Mutating a nanobody against the YcgL domain protein ECA2367

The nanobody covers a surface of ECA2367, a YcgL domain-containing protein, made up of two helices, a short strand and a proline-rich loop. Leucines and other nonpolar residues lie among charged and polar side chains. CDR1 sits against one helix, while CDR3 spreads across the strand, the loop and the other helix.

Target sequence: MFCVIYRSVKRDQTYLYVEKKDDFSRVPEELMKSFGAPQLAMVLPLNGRKKLANADIEKVKLALQEQGFYLQVPPPVESLLTTPV

Starting nanobody: QVQLVESGGGSVQAGGSLRLSCAASGNIRVLESMGWFRQGPGKEREGVASISIDDGSTYYTDSVKGRFTISQDNAKNTIYLQMNSLKPEDTAMYFCAGSSASLYYSLEALFYFYWGRGTQVTVSS

This is the structural model for those sequences.
Amino acid sequence: MFCVIYRSVKRDQTYLYVEKKDDFSRVPEELMKSFGAPQLAMVLPLNGRKKLANADIEKVKLALQEQGFYLQVPPPVESLLTTPV
Amino acid sequence: QVQLVESGGGSVQAGGSLRLSCAASGNIRVLESMGWFRQGPGKEREGVASISIDDGSTYYTDSVKGRFTISQDNAKNTIYLQMNSLKPEDTAMYFCAGSSASLYYSLEALFYFYWGRGTQVTVSS
């Protein structure tokens, strides 16, 4: 299984994974409008790979199989501020 | 396929409480987060609350903080919205939504790919 990873020009640290280069037919149209013109970042084989830098590889595989894309967005900084003592 | 079914809507007086439920079925392992959205009369749909399924982190829109609580029951694949101290402004159709994106703090409908049909909540003065 392969994925092709595109970077968003409109949204920082936002990546779109698809199964086939230049095939966004399974990606919601409104998401593509918000994502902007996709910039090719990487082509990766997923079989035999143990981890991805910023994504759970099994979640990526499941999303590609179920809906044909995987969206990666950055975590919000605010969620890191509350540390109970 | 992922199916989301809401329940628990109804009519209450201002100051009252309601508890909404959303049961998820189908290929639910794809979901990374779930949430609640609402659409009032003549308004755009807005995010209310979200929960990360894996770690239980929650987020709320400012107008419901301290009044609404999102929670999950992993054994039943169900999320809840406990709505306390309800106001007439909370009157809306409430939708359950699910995302397979790696989301944290996101109440943008754009990032939710699975939707229920909605349940009506009406709060009278």

All structures and binding effects here are computer predictions, with nothing measured. Numbering runs sequentially along each chain and follows no antibody scheme. Mutations are always in the nanobody, and each mutant is compared with the parent, the top-ranked design at that point.

1. L110V/Y114Q, both in CDR3, ranks worse than the starting design. In the parent, L110 rests against target E30 and L31, and Y114 hydrogen-bonds to target Q67. The mutant cannot be placed reliably on the target, so there are no new contacts to inspect. Both side chains get smaller, but either change could be responsible.

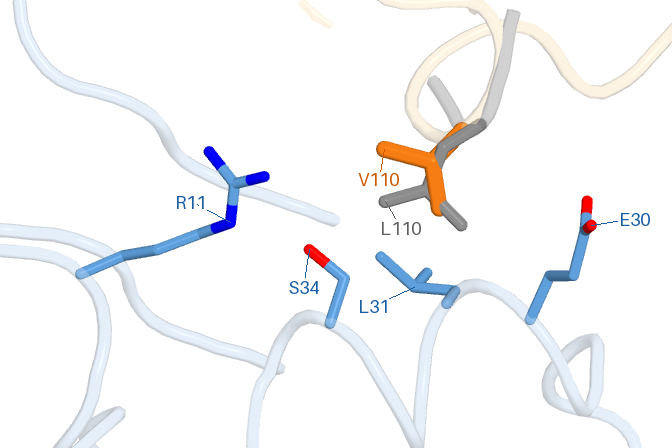
L110V near target R11, E30, L31 and S34, with the old side chain gray, the new one orange and target residues blue. Dashes in these pictures mark polar contacts in a single prediction; the text goes by what most predictions agree on, which may be fewer bonds.

2. With E32S in CDR1, predicted binding is improved. The glutamate lies against target K59 and Y70 and hydrogen-bonds to the tyrosine, whereas the serine only grazes K59. Lost contacts do not explain a gain, though burying a long, charged side chain here may cost more than it returns. This mutant becomes the parent.

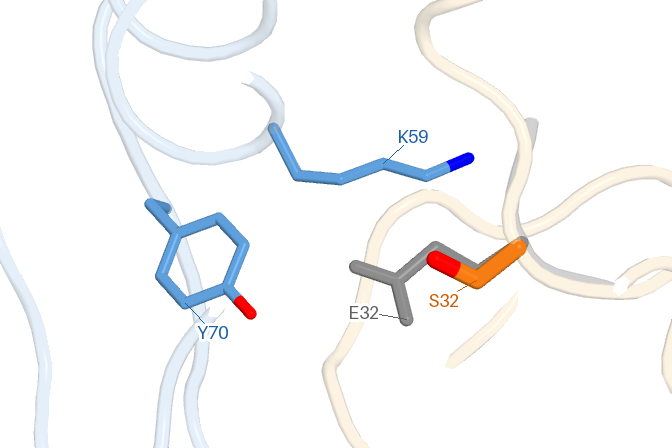
E32S beside target K59 and Y70.

3. S100P/Y105G/F111S ranks far worse and yields no trustworthy model of the complex. The mutations remove the hydroxyl that bonds to target Q67, the ring that leans on target P76, and the phenylalanine nestled among target R11, L71 and V73. Proline and glycine may also reshape CDR3, so there are several possible causes.

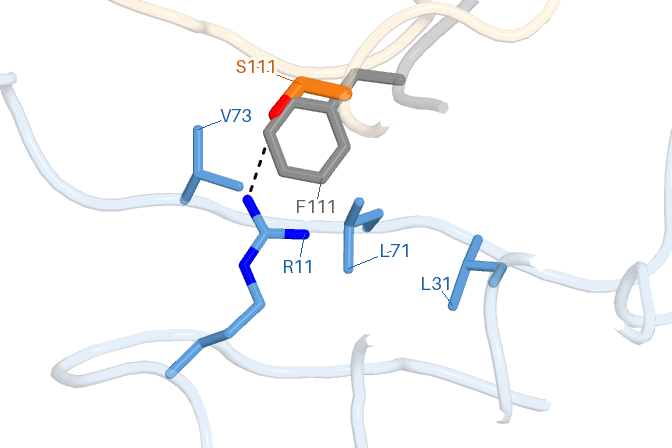
F111S with target R11, L31, L71 and V73.

4. S100Q is expected to be a much weaker binder. The parent's serine hydrogen-bonds to target Q67, while the glutamine mutant has no dependable binding position. Glutamine can form hydrogen bonds too, so the likely problem is fitting a longer side chain where a short hydroxyl already reaches its partner.

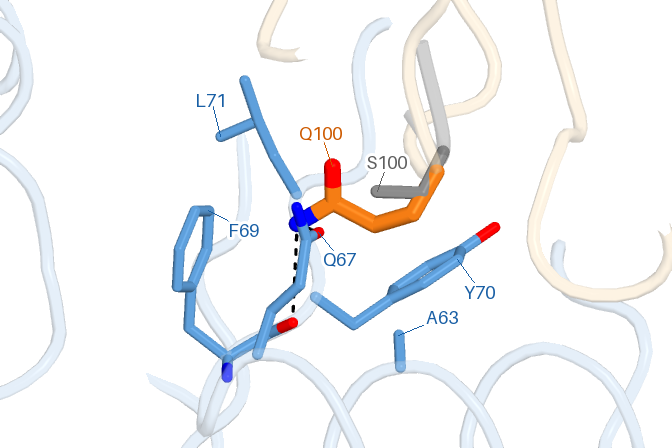
S100Q among target A63, Q67, F69, Y70 and L71.

5. For S102N/F113Y, predicted affinity decreases sharply. Binder S102 pairs backbone to backbone with target L71 and also bonds to the backbone of V73, while binder F113 sits against target L31, F69 and L71. The mutant's placement is too uncertain to read. An added hydroxyl could be unwelcome in that greasy patch, but the pair does not separate the two effects.

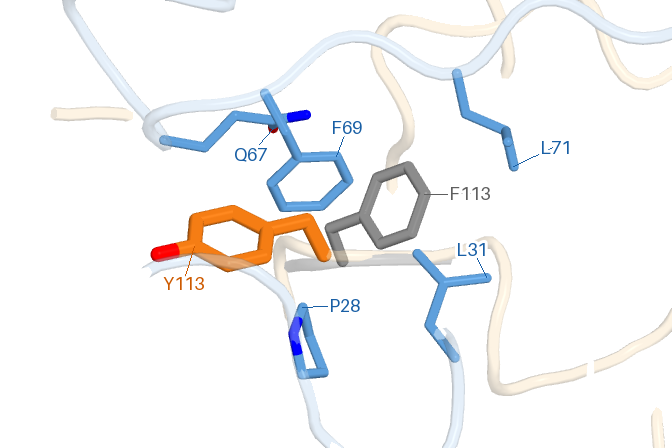
F113Y near target P28, L31, Q67, F69 and L71.

6. V30L/S102N ranks better and is the new parent. In CDR1, leucine meets the same target residues as valine (L62, A63 and E66), perhaps filling the space more fully. N102 loses the serine's hydrogen bonds and just brushes target V73. Elsewhere, binder S32 gains a hydrogen bond to target K59 as R29 loses one, binder L110 trades target E30 for S34, and binder Y114 settles against target Q67. Neither mutation can take sole credit, but S102N is tolerable here, which casts suspicion on F113Y in the previous mutant.

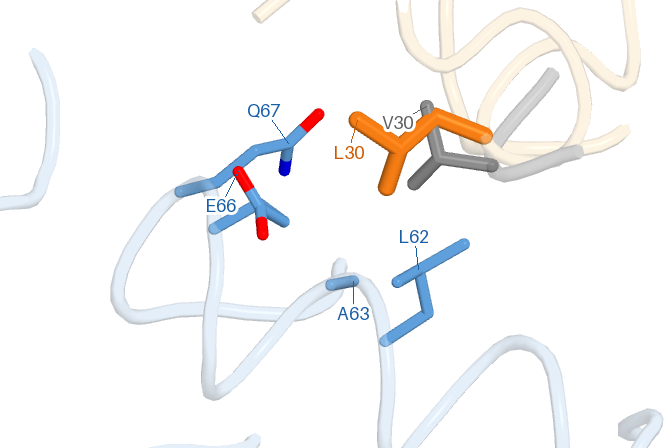
V30L against target L62, A63, E66 and Q67.

7. Y104E/Y105F/L110F greatly reduces predicted binding. Binder Y104 lies along the target loop from V73 to P76, a typical pairing of an aromatic ring with prolines, whereas glutamate hardly reaches P76. F105 keeps no consistent contact. The bulkier F110 extends to target R11 and L71, while binder F111 loses target R11 and L31 and binder A101 loses L71. Both the uncovered prolines and crowding from F110 could contribute.

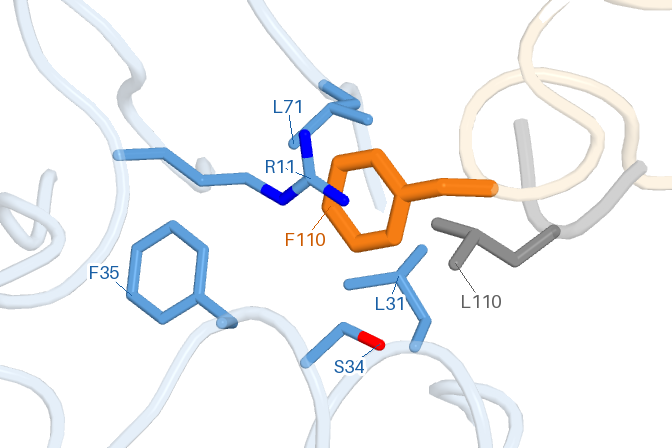
L110F with target R11, L31, S34, F35 and L71.

8. R29M/S100N ranks far below the parent. Position 29 makes only glancing contact with target K59 and L62 as either residue. N100 keeps the bond to target Q67, adds bonds to the backbone of F69 and L71, and touches Y70. These contacts look favorable and do not explain the drop. Given S100Q, I suspect the larger side chain at 100, although R29M is not ruled out.

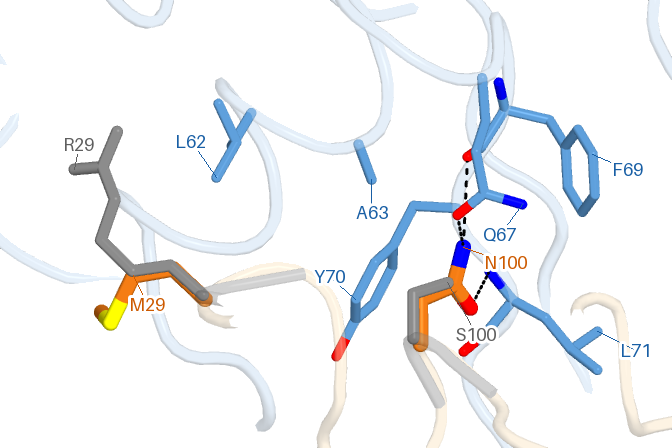
S100N and R29M, shown with target L62, A63, Q67, F69, Y70 and L71.

9. Predicted affinity falls steeply with S32R/E108P/Y114S, and no reliable complex emerges. In the parent, S32 bonds to target K59, E108 forms a salt bridge with target R11, and Y114 bonds to and rests against target Q67. The mutant puts a positive charge near a lysine, removes the acid and shortens the tyrosine to a serine, any of which could hurt.

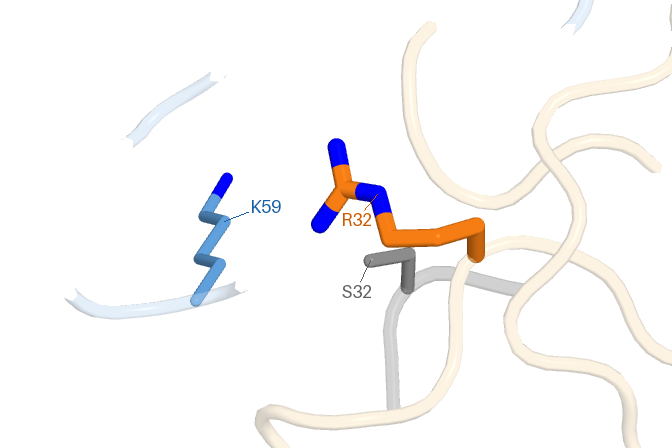
S32R next to target K59.

10. L110V alone is expected to be a stronger binder, and it is carried forward. Valine keeps the leucine's contacts with target L31 and S34 and adds E30, so the compact side chain may sit more neatly against this helix. That points to Y114Q as the trouble in the first mutant, although the parent has changed since then.

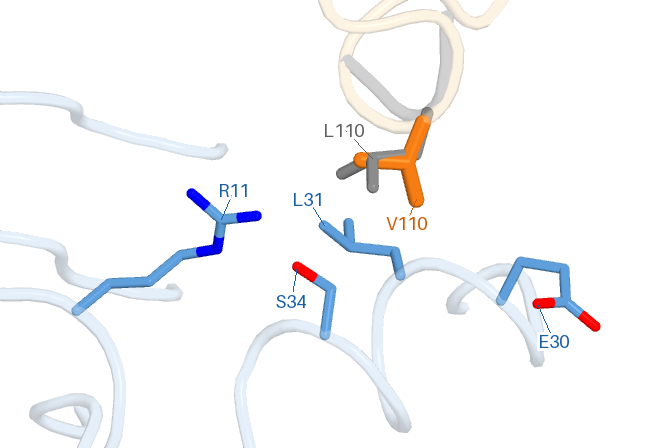
L110V beside target R11, E30, L31 and S34.

11. With F111Y/Y114H, predicted binding is reduced. Y111 gains a hydrogen bond to target R11 but loses V73. H114 still bonds to target Q67 without lying against it as the tyrosine does. Binder Y104 also slips off target V73 and P74. The new polar contact apparently fails to make up for the lost packing, though the blame cannot be divided between the mutations.

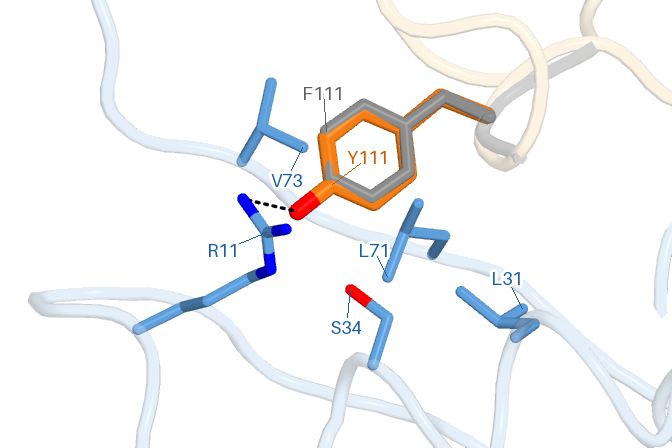
F111Y among target R11, L31, S34, L71 and V73.

12. A101Y ranks much worse. Alanine's methyl group sits against target L71 on the strand, and with tyrosine there the model finds no convincing fit. The nanobody probably approaches too closely at this point to accommodate a large side chain.

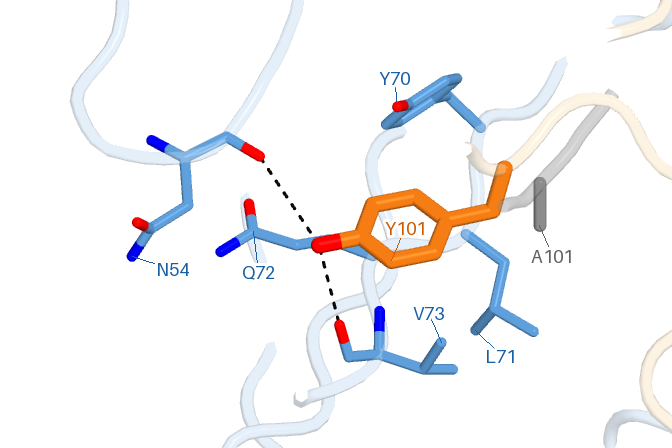
A101Y near target N54, Y70, L71, Q72 and V73.

13. L30F leaves predicted binding essentially unchanged. Phenylalanine covers target L62, A63 and E66 just as leucine does, and binder N27 picks up contact and a hydrogen bond with E66. This helix face seems to accept either hydrophobic side chain, with no clear benefit from extra bulk. The parent keeps L30.

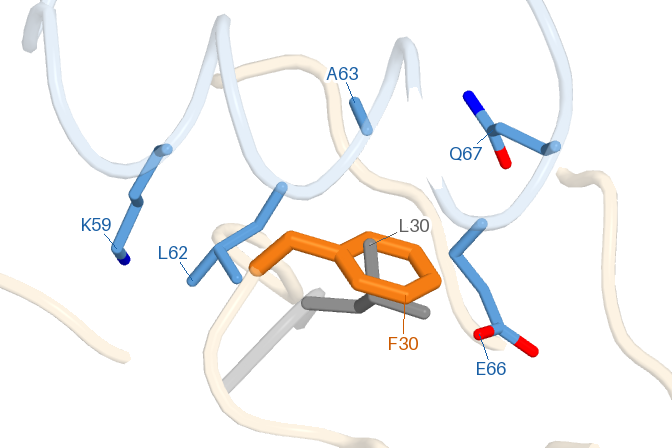
L30F with target K59, L62, A63, E66 and Q67.

14. S100T ranks about level with the parent. Threonine preserves the hydrogen bond to target Q67 and adds some packing against it. Unlike glutamine or asparagine, it holds a hydroxyl at the same distance from the backbone as serine, which likely explains the tolerance. Serine stays.

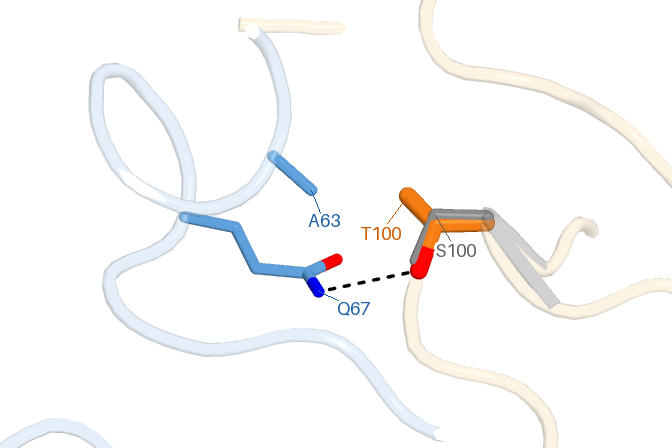
S100T beside target A63 and Q67.

15. S100G brings a large decrease in predicted affinity. Glycine loses the bond to target Q67, makes only faint contact with Y70, and may loosen the loop. Being small is therefore not enough: the series suggests that position 100 needs a short side chain with a hydroxyl.

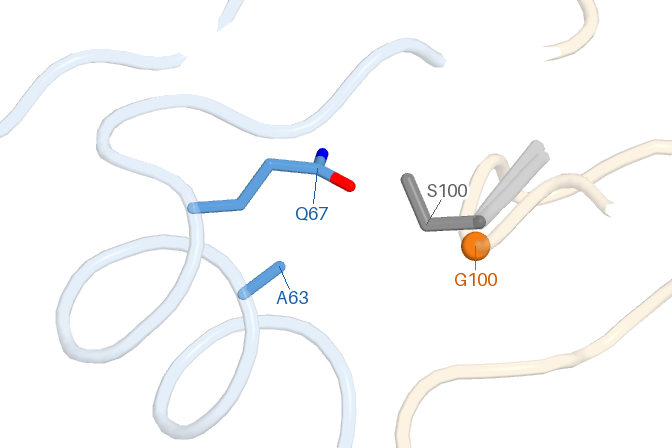
S100G near target A63 and Q67.

16. N27T/A101E/Y114F is expected to be a far weaker binder. T27 keeps target L62 and adds a bond to E66. E101 keeps target L71, reaches V73 and bonds to Y70. F114 still touches target Q67 but cannot hydrogen-bond to it. Binder Q1, S100 and Y105 gain bonds involving backbone atoms, yet S100 loses its bond to target Q67, and binder L31 and D54 lose their hydrogen bond and salt bridge to target K59. A larger residue at 101 may be shifting the interface, consistent with A101Y, but its effect is not isolated.

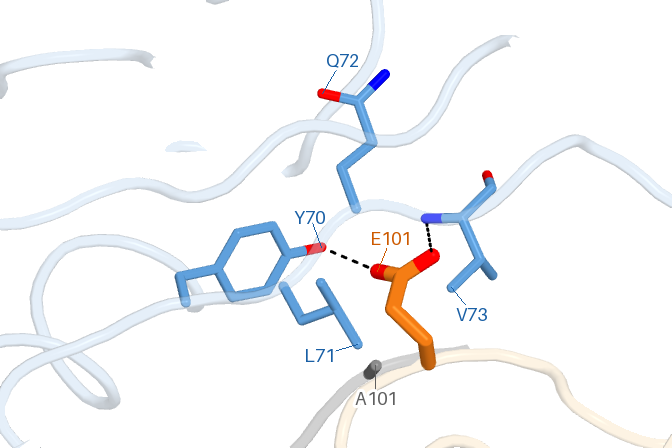
A101E with target Y70, L71, Q72 and V73.

17. For S33N/D54S/Y105R, predicted affinity increases. R105 keeps the tyrosine's contact with target P76 and adds a salt bridge to E78, which suits arginine's long stem and charged tip. In CDR2, S54 gives up the aspartate's salt bridge to target K59, while binder R29 regains its backbone bond to that lysine. Position 33 has no lasting target contact before or after. R105 is the most visible explanation, though it is not tested alone, and all three mutations are kept.

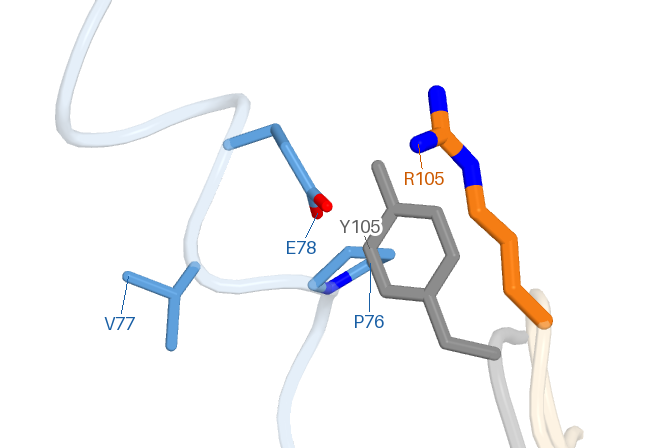
Y105R beside target P76, V77 and E78.

That last mutant is the best design overall. It carries V30L/E32S/S33N/D54S/S102N/Y105R/L110V, has a confidently modelled interface, and ranks far better than the start.

Final nanobody: QVQLVESGGGSVQAGGSLRLSCAASGNIRLLSNMGWFRQGPGKEREGVASISISDGSTYYTDSVKGRFTISQDNAKNTIYLQMNSLKPEDTAMYFCAGSSANLYRSLEAVFYFYWGRGTQVTVSS

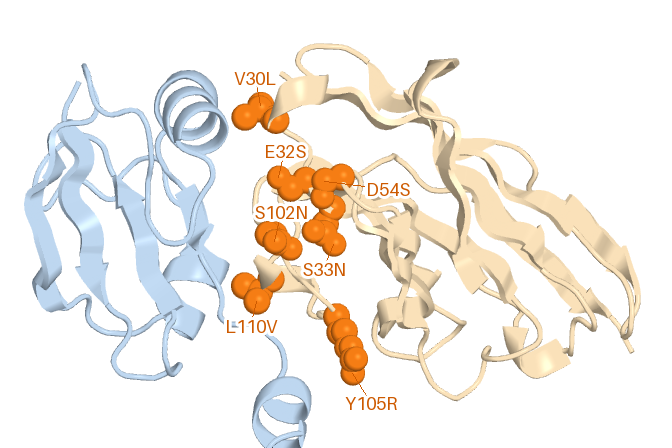
The final complex, with the target pale blue, the nanobody pale orange and side chains that differ from the start as orange spheres.

So what does this target want from a binder? In CDR3, the predictions favor serine or threonine at 100 to bond with target Q67, and a small residue at 101 against target L71. The best design covers the nonpolar patch around target L31 and L71 with F111 and F113, sets a compact valine at 110 against the neighboring helix, and lays Y104 along the prolines. Around these, binder Y114 bonds to target Q67, and binder E108 and R105 pair with target R11 and E78. In CDR1, the predictions favor leucine or phenylalanine at 30 against target L62, A63 and E66, and serine at 32, which joins the nearby backbone in bonding to target K59.

The clearest things to avoid are glutamine or glycine at 100 and bulk at 101. Adding hydroxyls to F111 or F113, or replacing Y104, E108 or Y114, also looks unfavorable, though that evidence comes only from combined mutations. Extra hydrogen bonds alone are a poor guide here, since several mutants gain them and still rank worse.